A protein surface that mixes charged side chains with exposed hydrophobic ones poses a double problem: a binder must cover the greasy patches while giving the nearby charges suitable partners. The target here, a PF04343 domain protein from Leptospira, presented such a site, built largely from loops. All complexes were computer models, and all binding outcomes were predictions drawn from them rather than measurements.

Target sequence: MKIVTSYHHKTDKLLAAGYVVFNISRFSPRWIAKGKQIQFKILAPTKEMLNEGYDWKKFDSILENLNVMEIIDQLKTLSNNNPIALCCYEKDPVECHRSRVALWFIKSGFHVAEYREVDNK

Starting 69-residue minibinder: SLAALREELEDIQAYLKDARRKLRQRLASARGAGSSEERIREIRDFYEGEIRIIQTMVREIKAEVRAAQ

The predicted pose of the binder on its target:
Amino acid sequence: MKIVTSYHHKTDKLLAAGYVVFNISRFSPRWIAKGKQIQFKILAPTKEMLNEGYDWKKFDSILENLNVMEIIDQLKTLSNNNPIALCCYEKDPVECHRSRVALWFIKSGFHVAEYREVDNK
Amino acid sequence: SLAALREELEDIQAYLKDARRKLRQRLASARGAGSSEERIREIRDFYEGEIRIIQTMVREIKAEVRAAQ
Repeated sequence: MKIVTSYHHKTDKLLAAGYVVFNISRFSPRWIAKGKQIQFKILAPTKEMLNEGYDWKKFDSILENLNVMEIIDQLKTLSNNNPIALCCYEKDPVECHRSRVALWFIKSGFHVAEYREVDNK
Repeated sequence: SLAALREELEDIQAYLKDARRKLRQRLASARGAGSSEERIREIRDFYEGEIRIIQTMVREIKAEVRAAQ
């Protein structure tokens, strides 16, 4: 299963590249047409984290309490086994919880990378 | 539903608070590092642009809440 991370502004490019786009933020970007993204709030930050600032230890703990294989199975089902993109609001992945989700998947043996536009692929 | 709209508004307002905090943090870090005025302007313009998008969503949802009352 191919997994990339990106941000909401790349949704149309990701769709054109064949990805099913998951929104891992707490709410849907209203400038993106409904149906272009699948809301997946299980991987979103908590409201507390947004109000008080991200605590990466707390977010990592939340992820570690989830069953990674059950989450992957849900994503496969929702994407009909197509390649997936996990998107949030921040342009820079180091400022976003999507980097923690990527590392969590990588630790379980999945290949995950930030989406890069390539003219020849 | 009105309850769902109010919950969405709370989430968007939390995201607005987070975006403002990130702007403050990024500007403070850039100034502390002695970044050029051009770099500081780039940081400000980017985050202020994101904040304006979020503010528009806040206004839209507030209007939907009023219409549903």

The binder faced the target with two helices. Each variant was made from the best design so far, and its changes were kept only where stated.

## Variant 1: p.Glu7Phe and p.Ile12Met

In helix 1, binder Glu7 grazed target Lys41, and binder Ile12 rested on target Phe27. With p.Glu7Phe and p.Ile12Met in place, predicted binding was weaker than for the starting design. No reliable pose emerged, so contacts could not explain the loss, and neither change could be blamed alone.

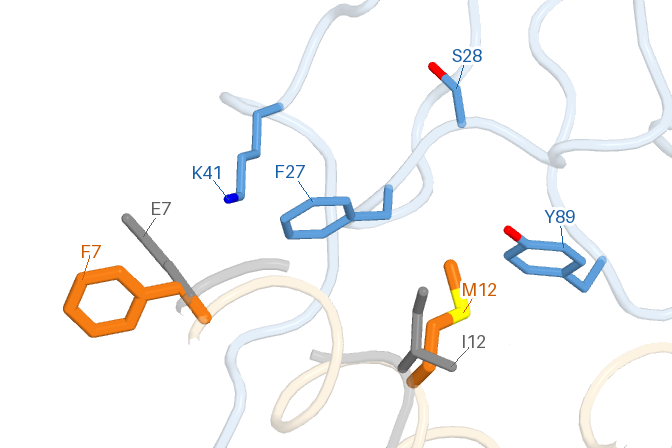
Changes p.Glu7Phe and p.Ile12Met near target Phe27 and Lys41, with old side chains gray, new ones orange and target residues blue. Throughout, dashed lines are the polar contacts of just the one model drawn; the text follows the consensus of the predictions, so the two can differ.

## Variant 2: p.Glu60Trp

Binder Glu60, in helix 2, only brushed target Arg30. The change p.Glu60Trp reduced predicted engagement and left the binder's placement uncertain. A bulky indole may have suited the arginine's surroundings less than an acid did.

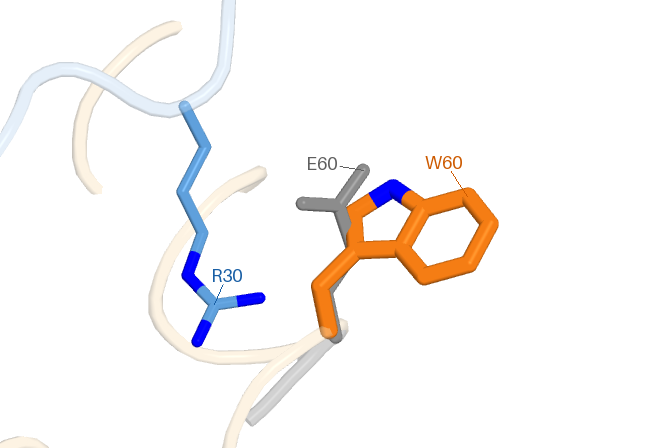
Change p.Glu60Trp beside target Arg30, overlaid on the earlier pose.

## Variant 3: p.Arg21Tyr

Binder Arg21, in helix 1, hydrogen-bonded to the backbone of target Leu50 and Asn51. Predicted affinity diminished with p.Arg21Tyr. The model settled on no clear pose, but tyrosine plausibly could not replace arginine's several hydrogen-bond donors.

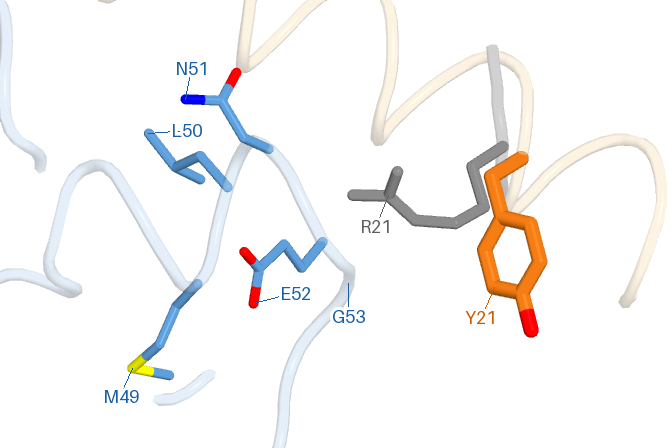
Change p.Arg21Tyr near target Leu50, Asn51 and Glu52.

## Variant 4: p.Ile61Ala

Binder Ile61, in helix 2, lay against target Arg30. The computed verdict on p.Ile61Ala was a large gain, and the change was kept. Alanine scarcely reached that arginine, which now packed and formed a salt bridge with binder Glu60. Binder Arg21 also gained contact with target Glu52. Removing bulk probably let the target's arginine settle among the binder's acids.

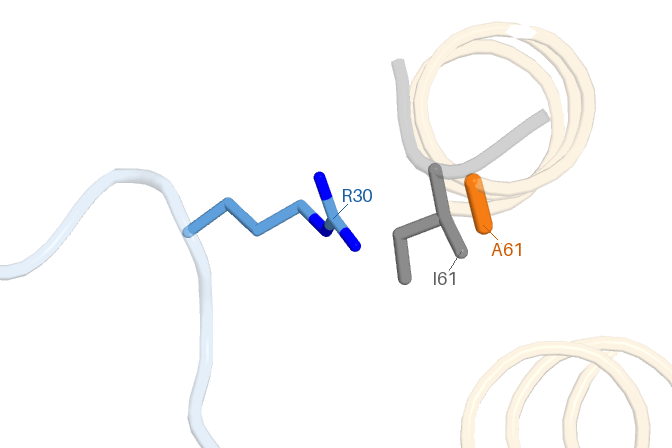
Change p.Ile61Ala beside target Arg30.

## Variant 5: p.Ile12Asp

Binder Ile12 still covered target Phe27. With p.Ile12Asp in place, predicted binding was far weaker than for the best design so far. There was no dependable pose, though a charged carboxylate would likely be a poor partner for a phenyl ring.

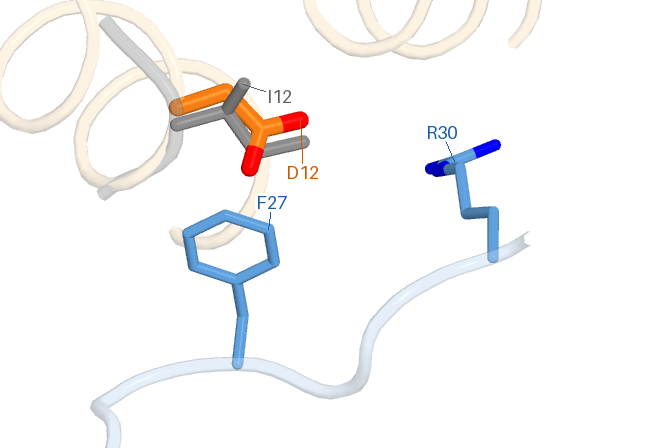
Change p.Ile12Asp near target Phe27 and Arg30, overlaid on the earlier pose.

## Variant 6: p.Lys22Tyr

Binder Lys22, in helix 1, formed a salt bridge with target Glu90 and a hydrogen bond to the backbone of target Glu95. The change p.Lys22Tyr sharply reduced modelled engagement. The binder adopted a different pose, with the tyrosine against target Asp92 and Pro93. Losing a positive charge may have loosened its hold on this acidic patch.

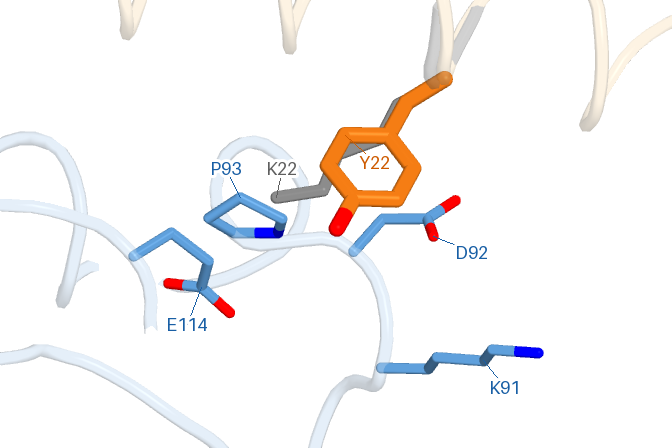
Change p.Lys22Tyr near target Asp92 and Pro93, with the old binder overlaid on the new pose.

## Variant 7: p.Ala14Trp and p.Arg21Thr

In helix 1, binder Ala14 touched target Leu50, while binder Arg21 ran along the target from Leu50 to Gly53. Predicted affinity fell steeply with p.Ala14Trp and p.Arg21Thr, and no convincing pose remained. Crowding by tryptophan, lost backbone hydrogen bonds, or both could have been responsible.

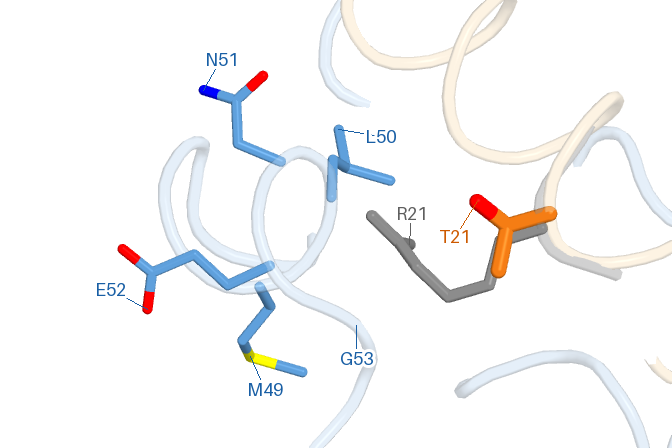
Change p.Arg21Thr near target Leu50 through Gly53, overlaid on the earlier pose.

## Variant 8: p.Tyr15Gly

Binder Tyr15, in helix 1, leaned on target Phe27 and Tyr89. For p.Tyr15Gly the predicted verdict was a gain, and the change was carried forward. Glycine made little contact itself, but binder Ile54 now reached target Phe27. Binder Glu50 and Lys22 gained hydrogen bonds to target His9 and Tyr54, respectively, although contacts with target Trp31 and the Glu95 backbone were lost. Glycine usually destabilizes helices, so removing the ring perhaps repaid that cost through a better overall fit.

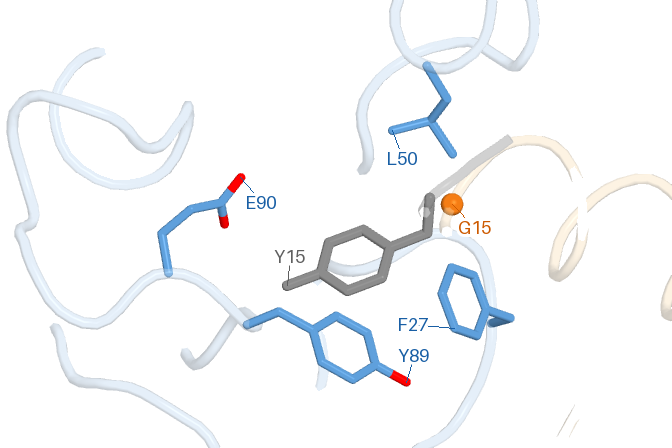
Change p.Tyr15Gly near target Phe27, Leu50 and Tyr89.

## Variant 9: p.Asp18His and p.Ile53Arg

Binder Asp18, in helix 1, touched target Leu50 and Tyr54 but sat near the like charge of target Glu90. Binder Ile53, in helix 2, met target Trp31. With p.Asp18His and p.Ile53Arg in place, predicted binding was stronger than for the best design so far, and both were kept.

Both new side chains preserved the packing, and binder Arg53 and Tyr47 gained hydrogen bonds to target His9 and Glu90, respectively. Relief of charge repulsion and the added bonds may each have helped, but the two changes were not tested separately.

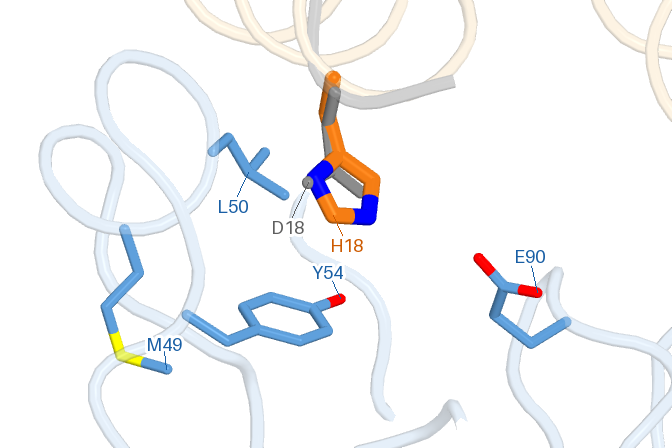
Change p.Asp18His near target Leu50, Tyr54 and Glu90.

## Variant 10: p.Ile12Glu

Binder Ile12 remained against target Phe27. The change p.Ile12Glu greatly reduced predicted engagement. Glutamate still touched the ring and even formed a salt bridge with target Arg30, while binder Tyr47 lost hold of target Glu90. The new ion pair apparently could not offset placing a charge on a hydrophobic patch.

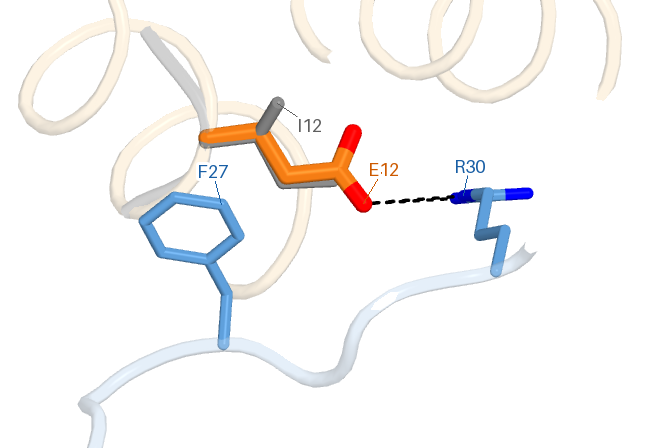
Change p.Ile12Glu beside target Phe27 and Arg30.

## Variant 11: p.Tyr47His

Binder Tyr47, in helix 2, packed against target Glu90 and hydrogen-bonded to it. Computed affinity diminished with p.Tyr47His. Histidine made no consistent target contact, and binder Arg26 lost its salt bridge to target Asp92. The shorter side chain probably could not span the gap.

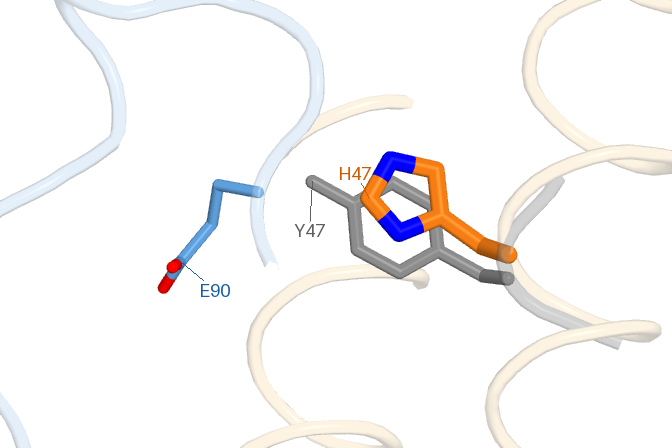
Change p.Tyr47His near target Glu90.

## Variant 12: p.His18Val

Binder His18 lay across target Leu50 and Tyr54. The predicted verdict on p.His18Val was a large loss. Valine reached only the leucine, and binder Lys17 and Arg21 lost contacts with target Asn51. A short, branched side chain seemed to fill this space poorly, unsettling its neighbours.

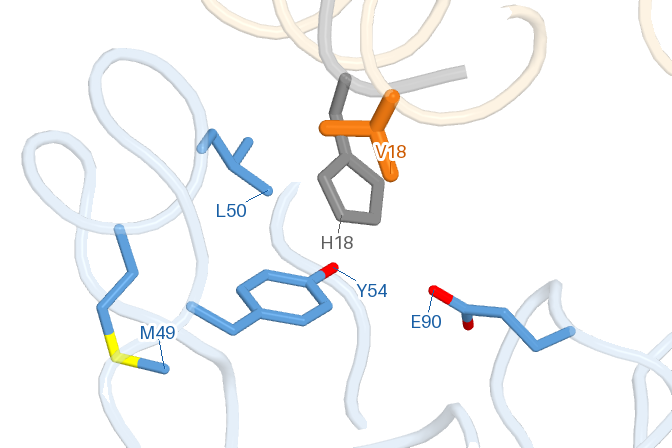
Change p.His18Val near target Leu50 and Tyr54.

## Variant 13: p.Ile12Met

Binder Ile12 again began on target Phe27. With p.Ile12Met alone in place, predicted binding was about the same as for the best design so far, so isoleucine stayed. Methionine covered the ring and also touched target Arg30. Set beside the two acidic substitutions, this suggested that hydrophobic character mattered more here than exact shape.

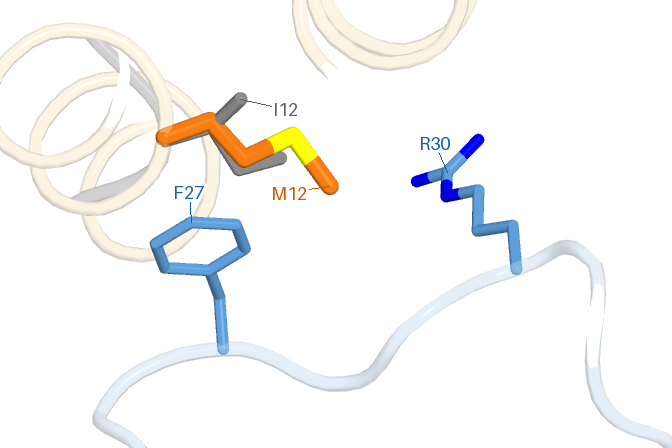
Change p.Ile12Met beside target Phe27 and Arg30.

## Variant 14: p.Glu64Asp

Binder Glu64, in helix 2, formed a salt bridge with target Arg30. The change p.Glu64Asp left modelled engagement comparable and was not adopted. The bridge survived, suggesting that either length of acid could serve.

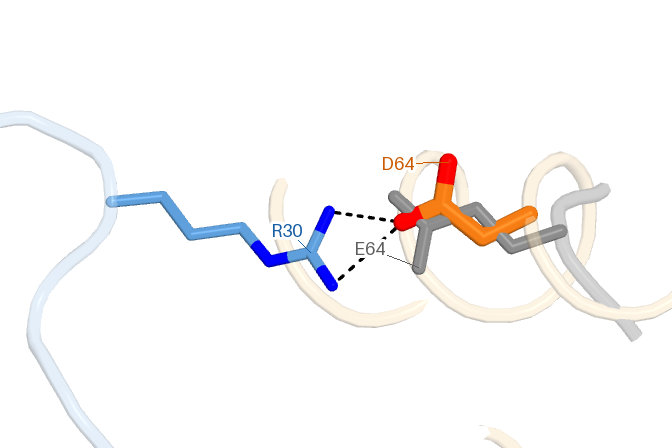
Change p.Glu64Asp beside target Arg30.

## Variant 15: p.Met57Asn

Binder Met57, in helix 2, stretched over target Phe27, Pro29 and Arg30. Predicted affinity declined with p.Met57Asn. Asparagine retained only the arginine contact, probably because it was too short and polar to cover the loop's hydrophobic rings.

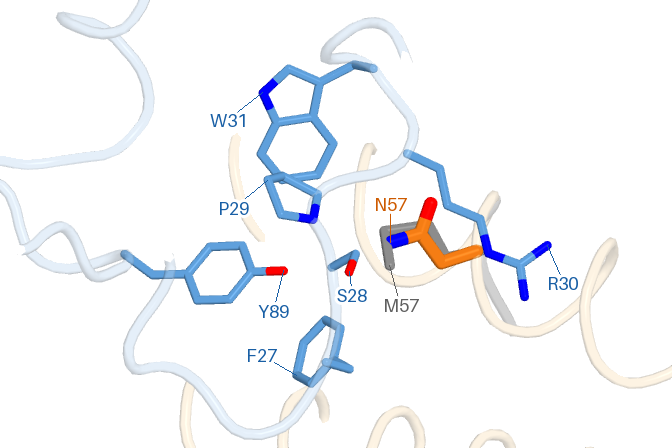
Change p.Met57Asn near target Phe27, Pro29 and Arg30.

## Variant 16: p.Arg26Pro

Binder Arg26, in helix 1, made salt bridges with target Asp92 and Glu95. The computed verdict on p.Arg26Pro was a heavy loss. Proline made neither bridge and only skimmed the glutamate. Beyond removing the charge, it may have distorted the helix, since proline lacks a backbone amide hydrogen.

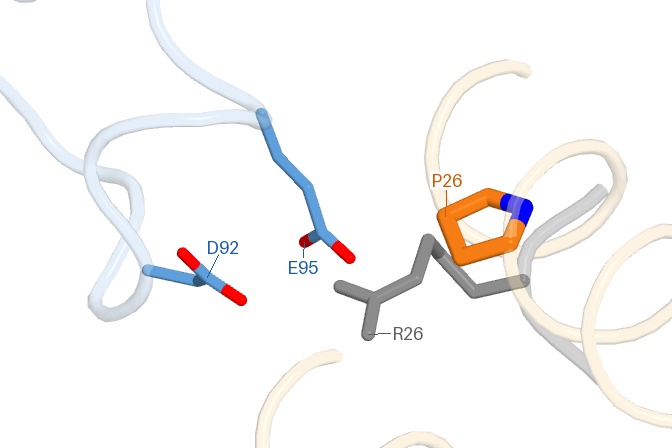
Change p.Arg26Pro near target Asp92 and Glu95.

## Variant 17: p.Ala14Ser and p.His18Arg

Binder Ala14 and His18 both touched target Leu50, and the histidine also met target Tyr54. With p.Ala14Ser and p.His18Arg in place, predicted binding was far weaker than for the best design so far. The binder could not be placed reliably. Added polarity around the leucine may have hurt, but neither change was isolated.

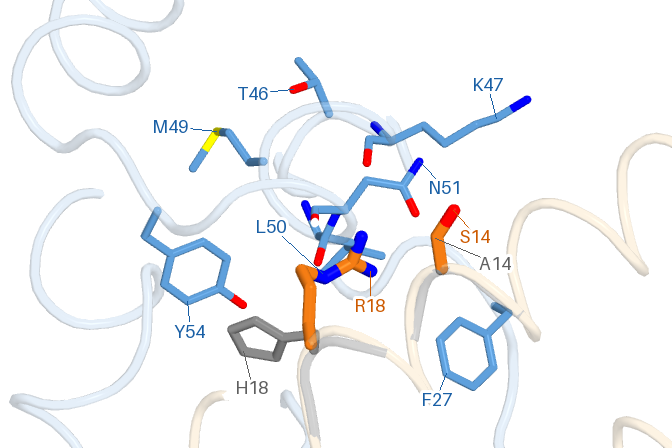
Changes p.Ala14Ser and p.His18Arg near target Leu50 and Tyr54, overlaid on the earlier pose.

## What the target asked of a binder

Variant 9 ranked best overall, combining p.Tyr15Gly, p.Asp18His, p.Ile53Arg and p.Ile61Ala. Its interface was modelled with confidence, and its predicted binding was far better than that of the starting design.

Final sequence: SLAALREELEDIQAGLKHARRKLRQRLASARGAGSSEERIREIRDFYEGEIRRIQTMVREAKAEVRAAQ

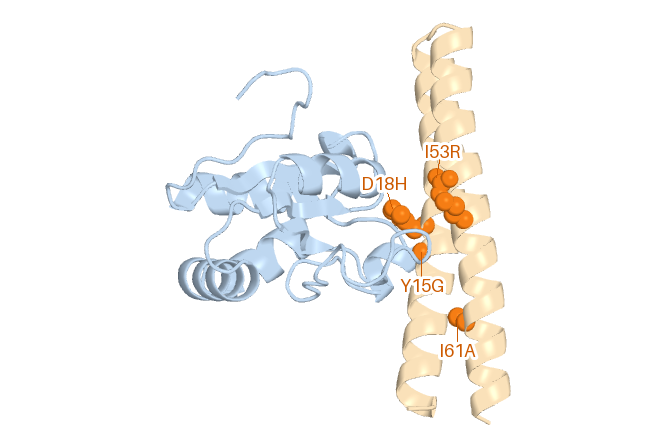
The final complex, with the target pale blue, the binder pale orange and side chains that differ from the start as orange spheres.

The predictions favored hydrophobic cover for target Phe27, supplied by isoleucine or methionine at binder position 12 together with Ile54 and Met57. Around target Leu50, they favored binder Ala14 and His18 for packing, and Arg21 for backbone hydrogen bonds. The target's acidic Glu90, Asp92 and Glu95 were best met by the binder's positive Lys22 and Arg26 and its long hydrogen-bond donor Tyr47. The target's basic Arg26, Arg30, Lys41 and Lys47 paired with binder acids at positions 8, 10, 11, 60 and 64, while binder Glu50 and Arg53 offered polar partners to target His9.

Small residues were favored at binder positions 15 and 61, even though larger ones made more direct contact. The predictions argued against acids at position 12, shorter side chains at 47 and 57, valine at 18, tryptophan at 60, and giving up the basic residues at 21, 22 and 26.